# Tuning a nanobody against a stress-response A/B barrel protein

The target is a stress-response A/B barrel domain-containing protein from Micrococcales: MIAHVAVFTFGPEMTEERTEALAVELRAMALRIPSIKRYTAGPNLRMRPGGADFGVVAVLEDQAGIDAYLDSPDHVDLVTTSIAPFLVQRQAVQVELPDDWAPLWEG

The starting nanobody is: EVQLQESGGGLVQAGGSLRLSCAASGRTSSIELMGWFRQAPGKEREFVAEIYWDDGRIYYADSVKGRFTISRDNAKNTVYLQMNSLKPEDTAVYYCAAILSRRDTGTYWGQGTQVTVSS

Predicted complex (target, then binder):
Amino acid sequence: MIAHVAVFTFGPEMTEERTEALAVELRAMALRIPSIKRYTAGPNLRMRPGGADFGVVAVLEDQAGIDAYLDSPDHVDLVTTSIAPFLVQRQAVQVELPDDWAPLWEG
Amino acid sequence: EVQLQESGGGLVQAGGSLRLSCAASGRTSSIELMGWFRQAPGKEREFVAEIYWDDGRIYYADSVKGRFTISRDNAKNTVYLQMNSLKPEDTAVYYCAAILSRRDTGTYWGQGTQVTVSS
């Protein structure tokens, strides 16, 4: 399993209303892309100061799943219309997840 | 929590029409969009149509554009799928789905309704 983690920093035109709409649009997009196994997206909760404005966590099985997600016309269109116009900085990483990713402690 | 109940499925001949309904109950004030997906035997679930609850934006899969129409009745918390010019390849179980506001990150699914299109 692969985790694709992306974070975004936005300019001032990215309102709170647009940010919340983006989270919903990303979740709807994920349902249209069968390769995505788990997905969440939303604004930074700001539990600590600093950091990016918005985050995405997607879980996919392999390289083919990553390509099907990132190269999907749905993903490209949403990035073009709802992210890129407001974007200051984007960082992304793919990390390996164990298939049986268990809690570090029982219970 | 939101509960979804589909209705309106059945058997119809090719070229015919059916109208599906999906009524939402529970915490419906949080609904941001509702939509329809379908799954034929031995195939993956595929997107059919969706509608955003407040602004009415609509998306269709290419395979149903011009034949299917999604609509909503916000007062009844219900979404409809009008299916015209049905083809045998439209045969599937049709599922209603709802996405709620960011604070409720769950995707909610109905139990499905069978649509069978005979040639």

The target site combines helix residues E20, A23, V24, E25, R27, A28, L31 and R32 with strand residues K37, T40, A41 and P43. Every structure and outcome here is computed, and none comes from a binding measurement.

Numbering is sequential along each chain and follows no antibody scheme. Residues belong to the nanobody unless marked as the target's. Each variant builds on the best design so far, and its swaps carry forward only if it improves on that design.

## 1. Positions 33 and 101

L33 in CDR1 rests on target A28, and S101 in CDR3 grazes target R27. What follows from L to E at position 33 and S to N at position 101?

Result: The predicted loss is large, with no reliable pose. Burying a charge against alanine may be costly, though neither swap is isolated.

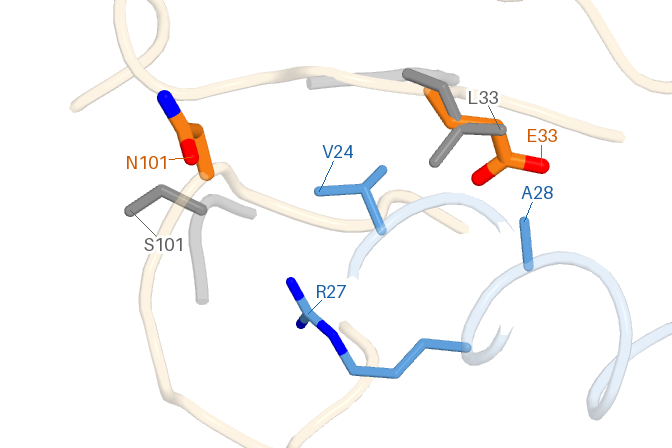
L33E and S101N, with old side chains gray, new ones orange, and target V24, R27 and A28 blue. The close-ups each come from a single predicted structure, whose polar contacts are dashed; only those that persist from model to model count as bonds in the text.

## 2. Position 107

T107 in CDR3 lies against target L31. How does T to K at position 107 fare?

Result: The variant is predicted to bind more weakly. Lysine still touches target L31, but its charge probably suits that hydrophobic neighbor poorly.

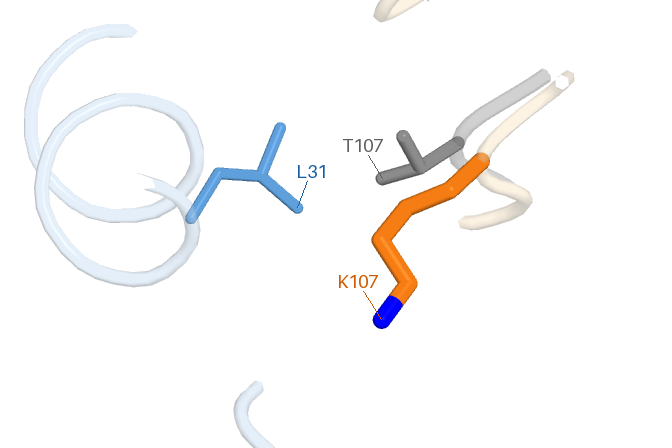
T107K beside target L31.

## 3. Positions 100 and 106

In CDR3, L100 makes a backbone hydrogen bond to target R27, which G106 brushes. What about L to K at position 100 and G to Y at position 106?

Result: The pair underperforms in silico. Unchanged contacts leave this unexplained, although lysine might repel the target's arginine.

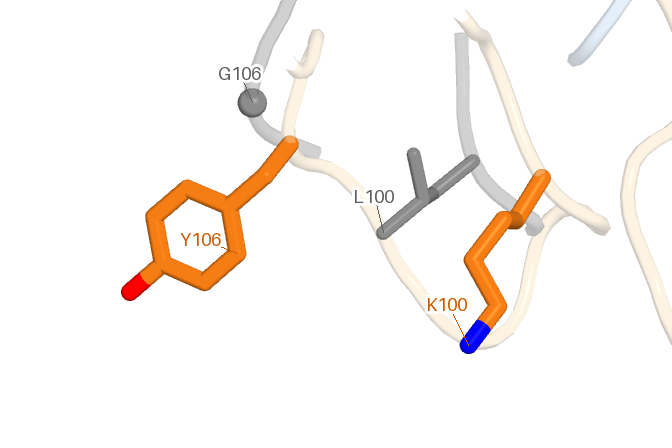
L100K and G106Y, with no target residue close enough to draw.

## 4. Positions 52 and 107

Y52 in CDR2 leans on target E25, and T107 on target L31. What comes of Y to F at position 52 and T to W at position 107?

Result: Predicted binding stays about level. F52 touches target E25 and A28, W107 spans target R27, L31 and Y39, and E50 and Y59 settle against target R32. More contacts need not mean a better design.

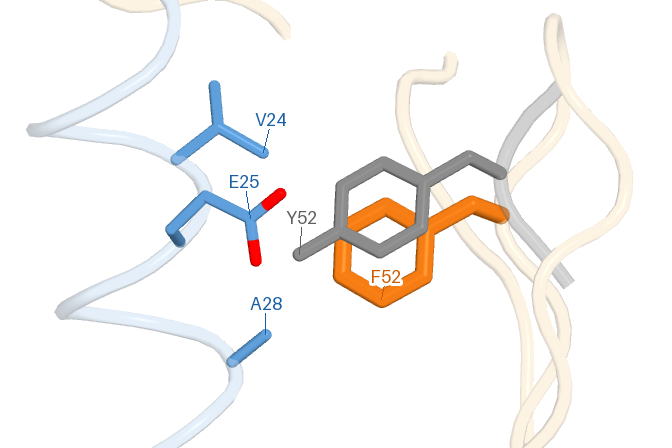
Y52F near target V24, E25 and A28.

## 5. Positions 105 and 106

T105 and G106 in CDR3 both skim target R27. What happens with T to S at position 105 and G to L at position 106?

Result: The prediction hardly moves. S105 still skims the arginine, while L106 finds no lasting partner. Y59 gains target R32 as T107 loses target L31, perhaps an even trade.

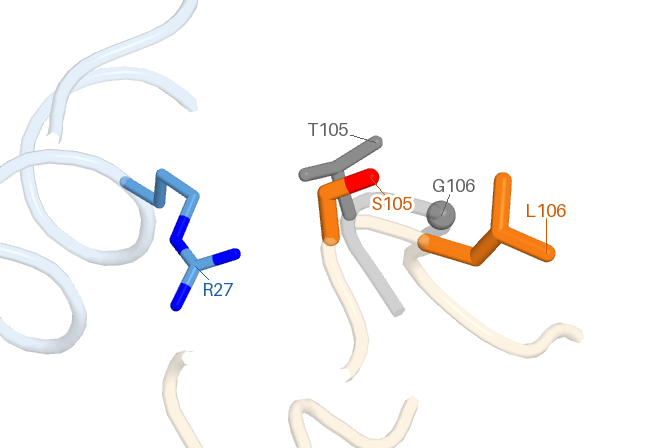
T105S and G106L near target R27.

## 6. Positions 33 and 102

L33 touches target A28, and R102 in CDR3 touches target P43. How do L to I at position 33 and R to N at position 102 perform?

Result: The variant roughly ties in silico. I33 shifts to target V24, N102 lacks a stable contact, and Y52 hydrogen-bonds to target E25. Isoleucine plausibly preserves leucine's hydrophobic role.

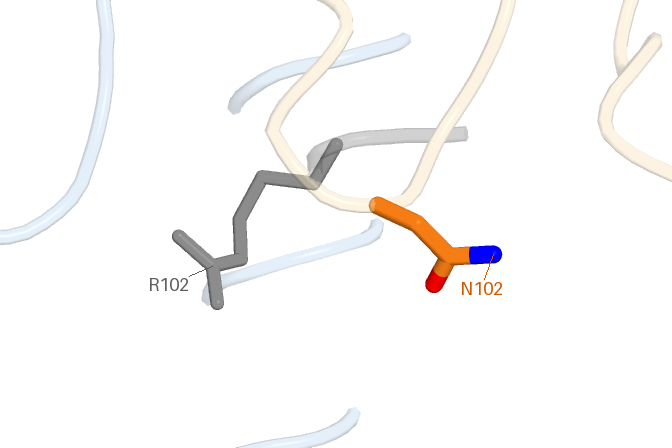
R102N, with the old nanobody laid onto the new pose.

## 7. Position 102

R102 lays its long, charged side chain against target P43. What does R to A at position 102 do?

Result: The variant is predicted to bind more tightly and becomes the best design so far. A102 touches target E20 instead. A small side chain may let the loop settle against the helix, while removing positive charge near target R27.

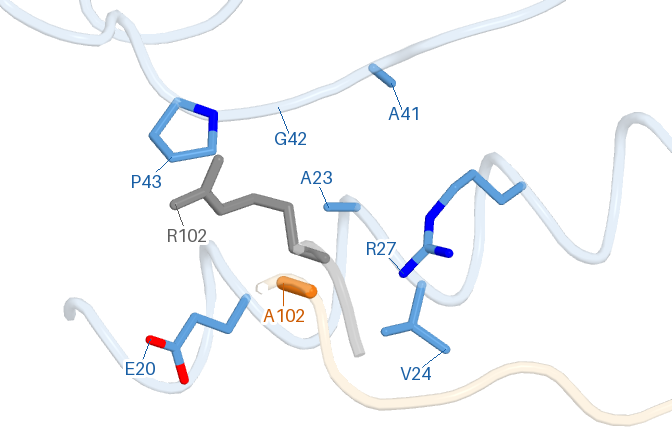
R102A among target E20, A23, V24, R27 and P43.

## 8. Positions 32 and 99

E32 in CDR1 meets target V24, and I99 in CDR3 nestles among target R27, A28 and L31. What about E to Q at position 32 and I to Y at position 99?

Result: Predicted binding is far weaker, and no dependable pose emerges. Tyrosine's ring may crowd the helix, though the swap at 32 could contribute.

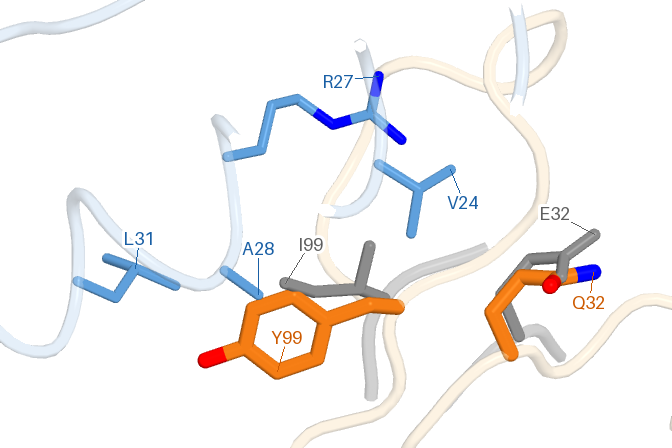
I99Y and E32Q with target V24, R27, A28 and L31.

## 9. Position 52

Y52 sits against target E25. What does removing its hydroxyl, through Y to F at position 52, do alone?

Result: Predicted binding is essentially unchanged. F52 keeps target E25 and adds target A28, suggesting that the ring suffices without the hydroxyl.

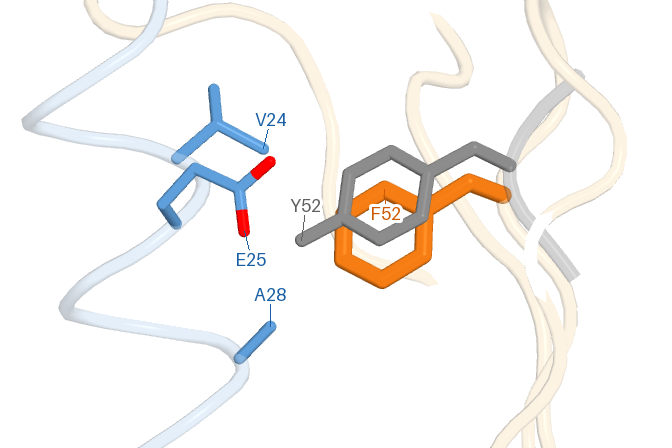
Y52F beside target V24, E25 and A28.

## 10. Positions 99 and 102

I99 contacts target R27, A28 and L31, while A102 contacts target E20. How do I to W at position 99 and A to Y at position 102 fare?

Result: The variant underperforms badly in silico and cannot be placed with confidence. Either ring could obstruct the fit, but both variants with an aromatic at 99 now suggest limited room there.

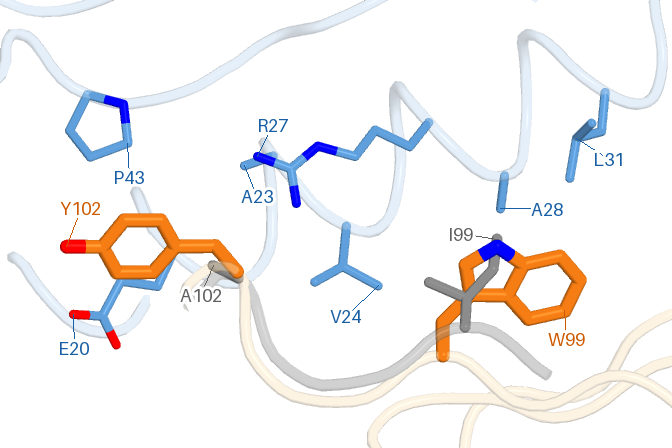
A102Y and I99W with target residues including E20, R27, A28 and L31.

## 11. Positions 100 and 106

L100 now only brushes target V24 and R27, and G106 grazes that same arginine. What follows from L to W at position 100 and G to T at position 106?

Result: There is no clear predicted gain or loss. W100 makes no persistent contact, T106 still grazes target R27, and R103 gains a salt bridge to target E20. Both swapped side chains probably lie outside the tightly packed center.

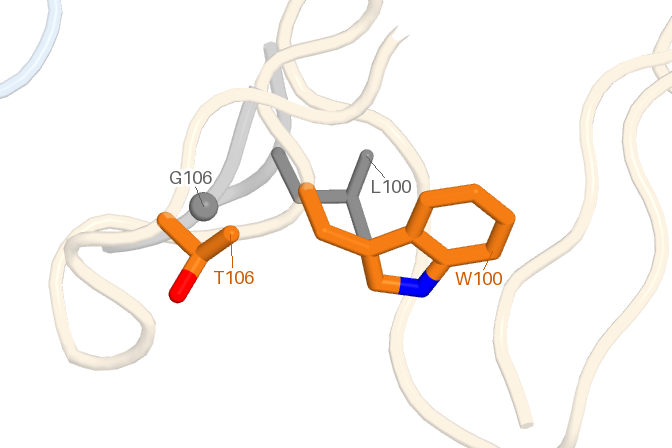
L100W and G106T, with no target residue within drawing range.

## 12. Positions 99 and 101

I99 presses on target R27, A28 and L31, and S101 lightly touches target V24 and R27. What comes of I to L at position 99 and S to G at position 101?

Result: A predicted gain makes this the best design so far. L99 keeps the same partners, and G101 forms a backbone hydrogen bond to target R27. Glycine's flexibility may permit that bond, or leucine's branching may fit better; neither swap is tested alone.

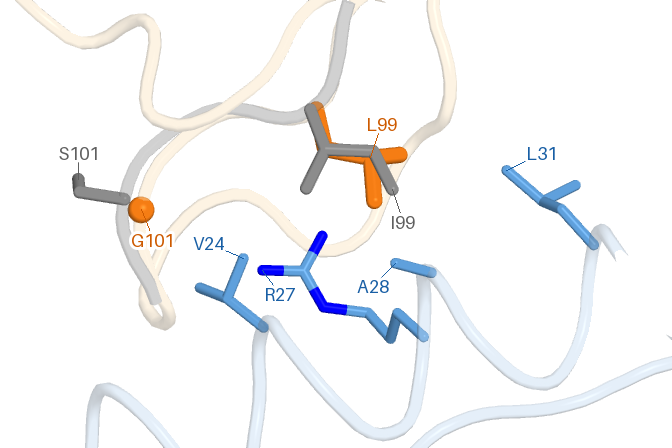
I99L and S101G with target V24, R27, A28 and L31.

## 13. Positions 33 and 102

L33 rests on target A28, and A102 on target E20. What happens with L to N at position 33 and A to G at position 102?

Result: The variant is predicted to bind far more weakly. Neither new residue holds a contact, and D104 loses its backbone hydrogen bond to target R27. A polar residue at 33 is again a suspect, though glycine may also loosen CDR3.

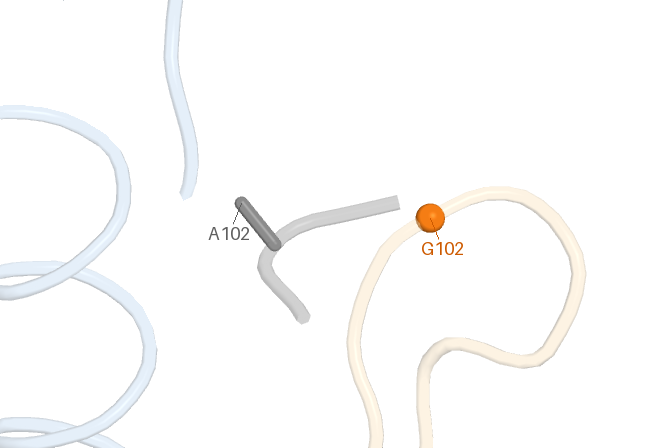
A102G, with the old nanobody overlaid on the new pose.

## 14. Positions 32 and 106

E32 lies against target V24, and G106 skims target R27. How do E to K at position 32 and G to N at position 106 perform?

Result: The pair outperforms the best design so far in silico and replaces it. Both positions keep their contacts, and A102 gains a backbone hydrogen bond to target E20. Lysine may complement the target's acidic E20 and E25, though it forms no salt bridge and N106 could share the credit.

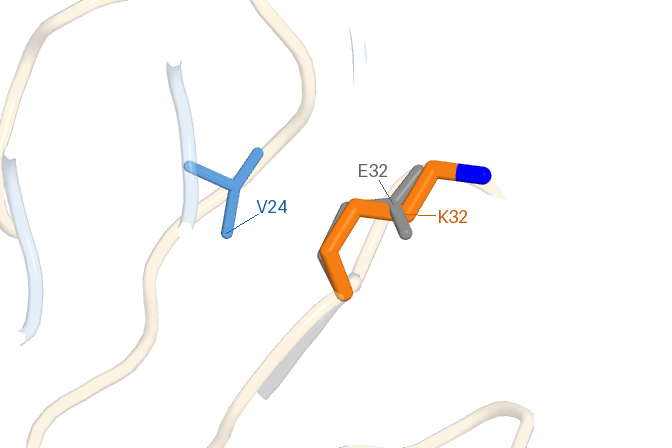
E32K beside target V24.

## 15. Position 58

I58 in CDR2 has no regular partner on the target. What does I to T at position 58 do?

Result: Predicted binding holds about steady. Threonine also stays out of contact, which likely explains the indifference.

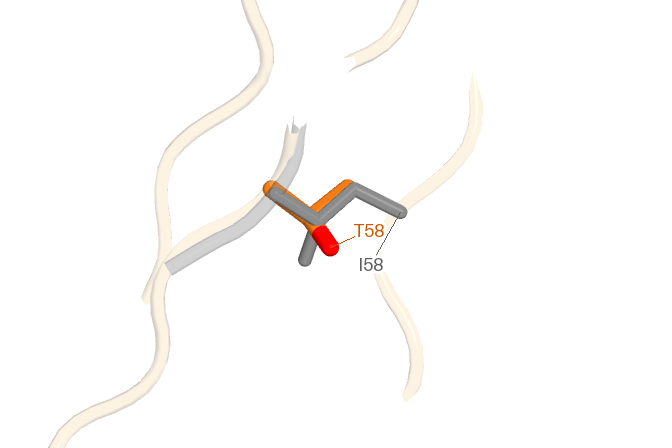
I58T, with no target residue near enough to show.

## 16. Position 105

T105 now sits against target R27. How does T to S at position 105 fare?

Result: The two designs are comparable in silico. Serine keeps the contact, so threonine's methyl group seems dispensable.

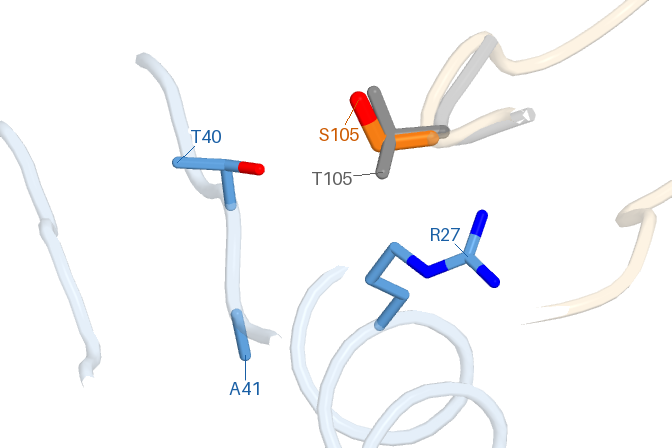
T105S near target R27, T40 and A41.

## The final design and what this target wants

The best design overall is variant 14: EVQLQESGGGLVQAGGSLRLSCAASGRTSSIKLMGWFRQAPGKEREFVAEIYWDDGRIYYADSVKGRFTISRDNAKNTVYLQMNSLKPEDTAVYYCAALLGARDTNTYWGQGTQVTVSS

It carries E32K, I99L, S101G, R102A and G106N. It is predicted to bind far more tightly than the start, with a confidently modelled interface.

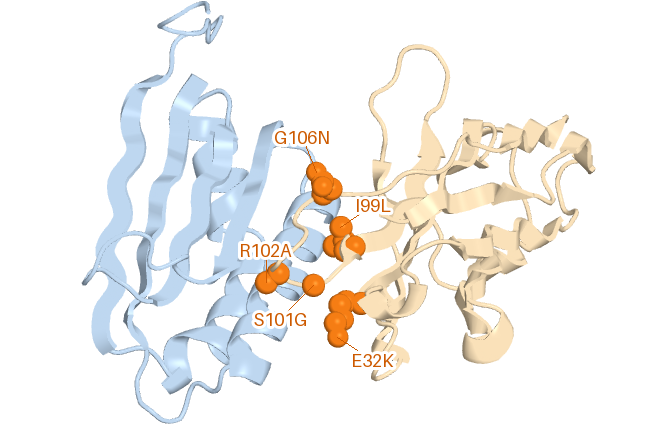
The final complex, with the target pale blue, the nanobody pale orange, and side chains that differ from the start as orange spheres.

The predictions favor hydrophobic cover for the target helix, with L99 on target A28 and L31, and framework F37 also on that leucine. Target R27 takes backbone hydrogen bonds from L100, G101 and D104, and target E20 takes one from A102, so CDR3 shape appears central. Alanine at 102 is the only swap that improves the design alone; L99 with G101, and K32 with N106, are favored as pairs.

Around this center, E50 and R57 form salt bridges to target R32 and E25 respectively, while F47 and Y59 lie against target R32, though no variant tests these residues. Position 52 accepts tyrosine or phenylalanine, and 105 accepts threonine or serine.

The predictions disfavor lysine at 107 and, on the less certain evidence of paired swaps, polar residues at 33, aromatic rings at 99, lysine at 100, and tyrosine or glycine at 102.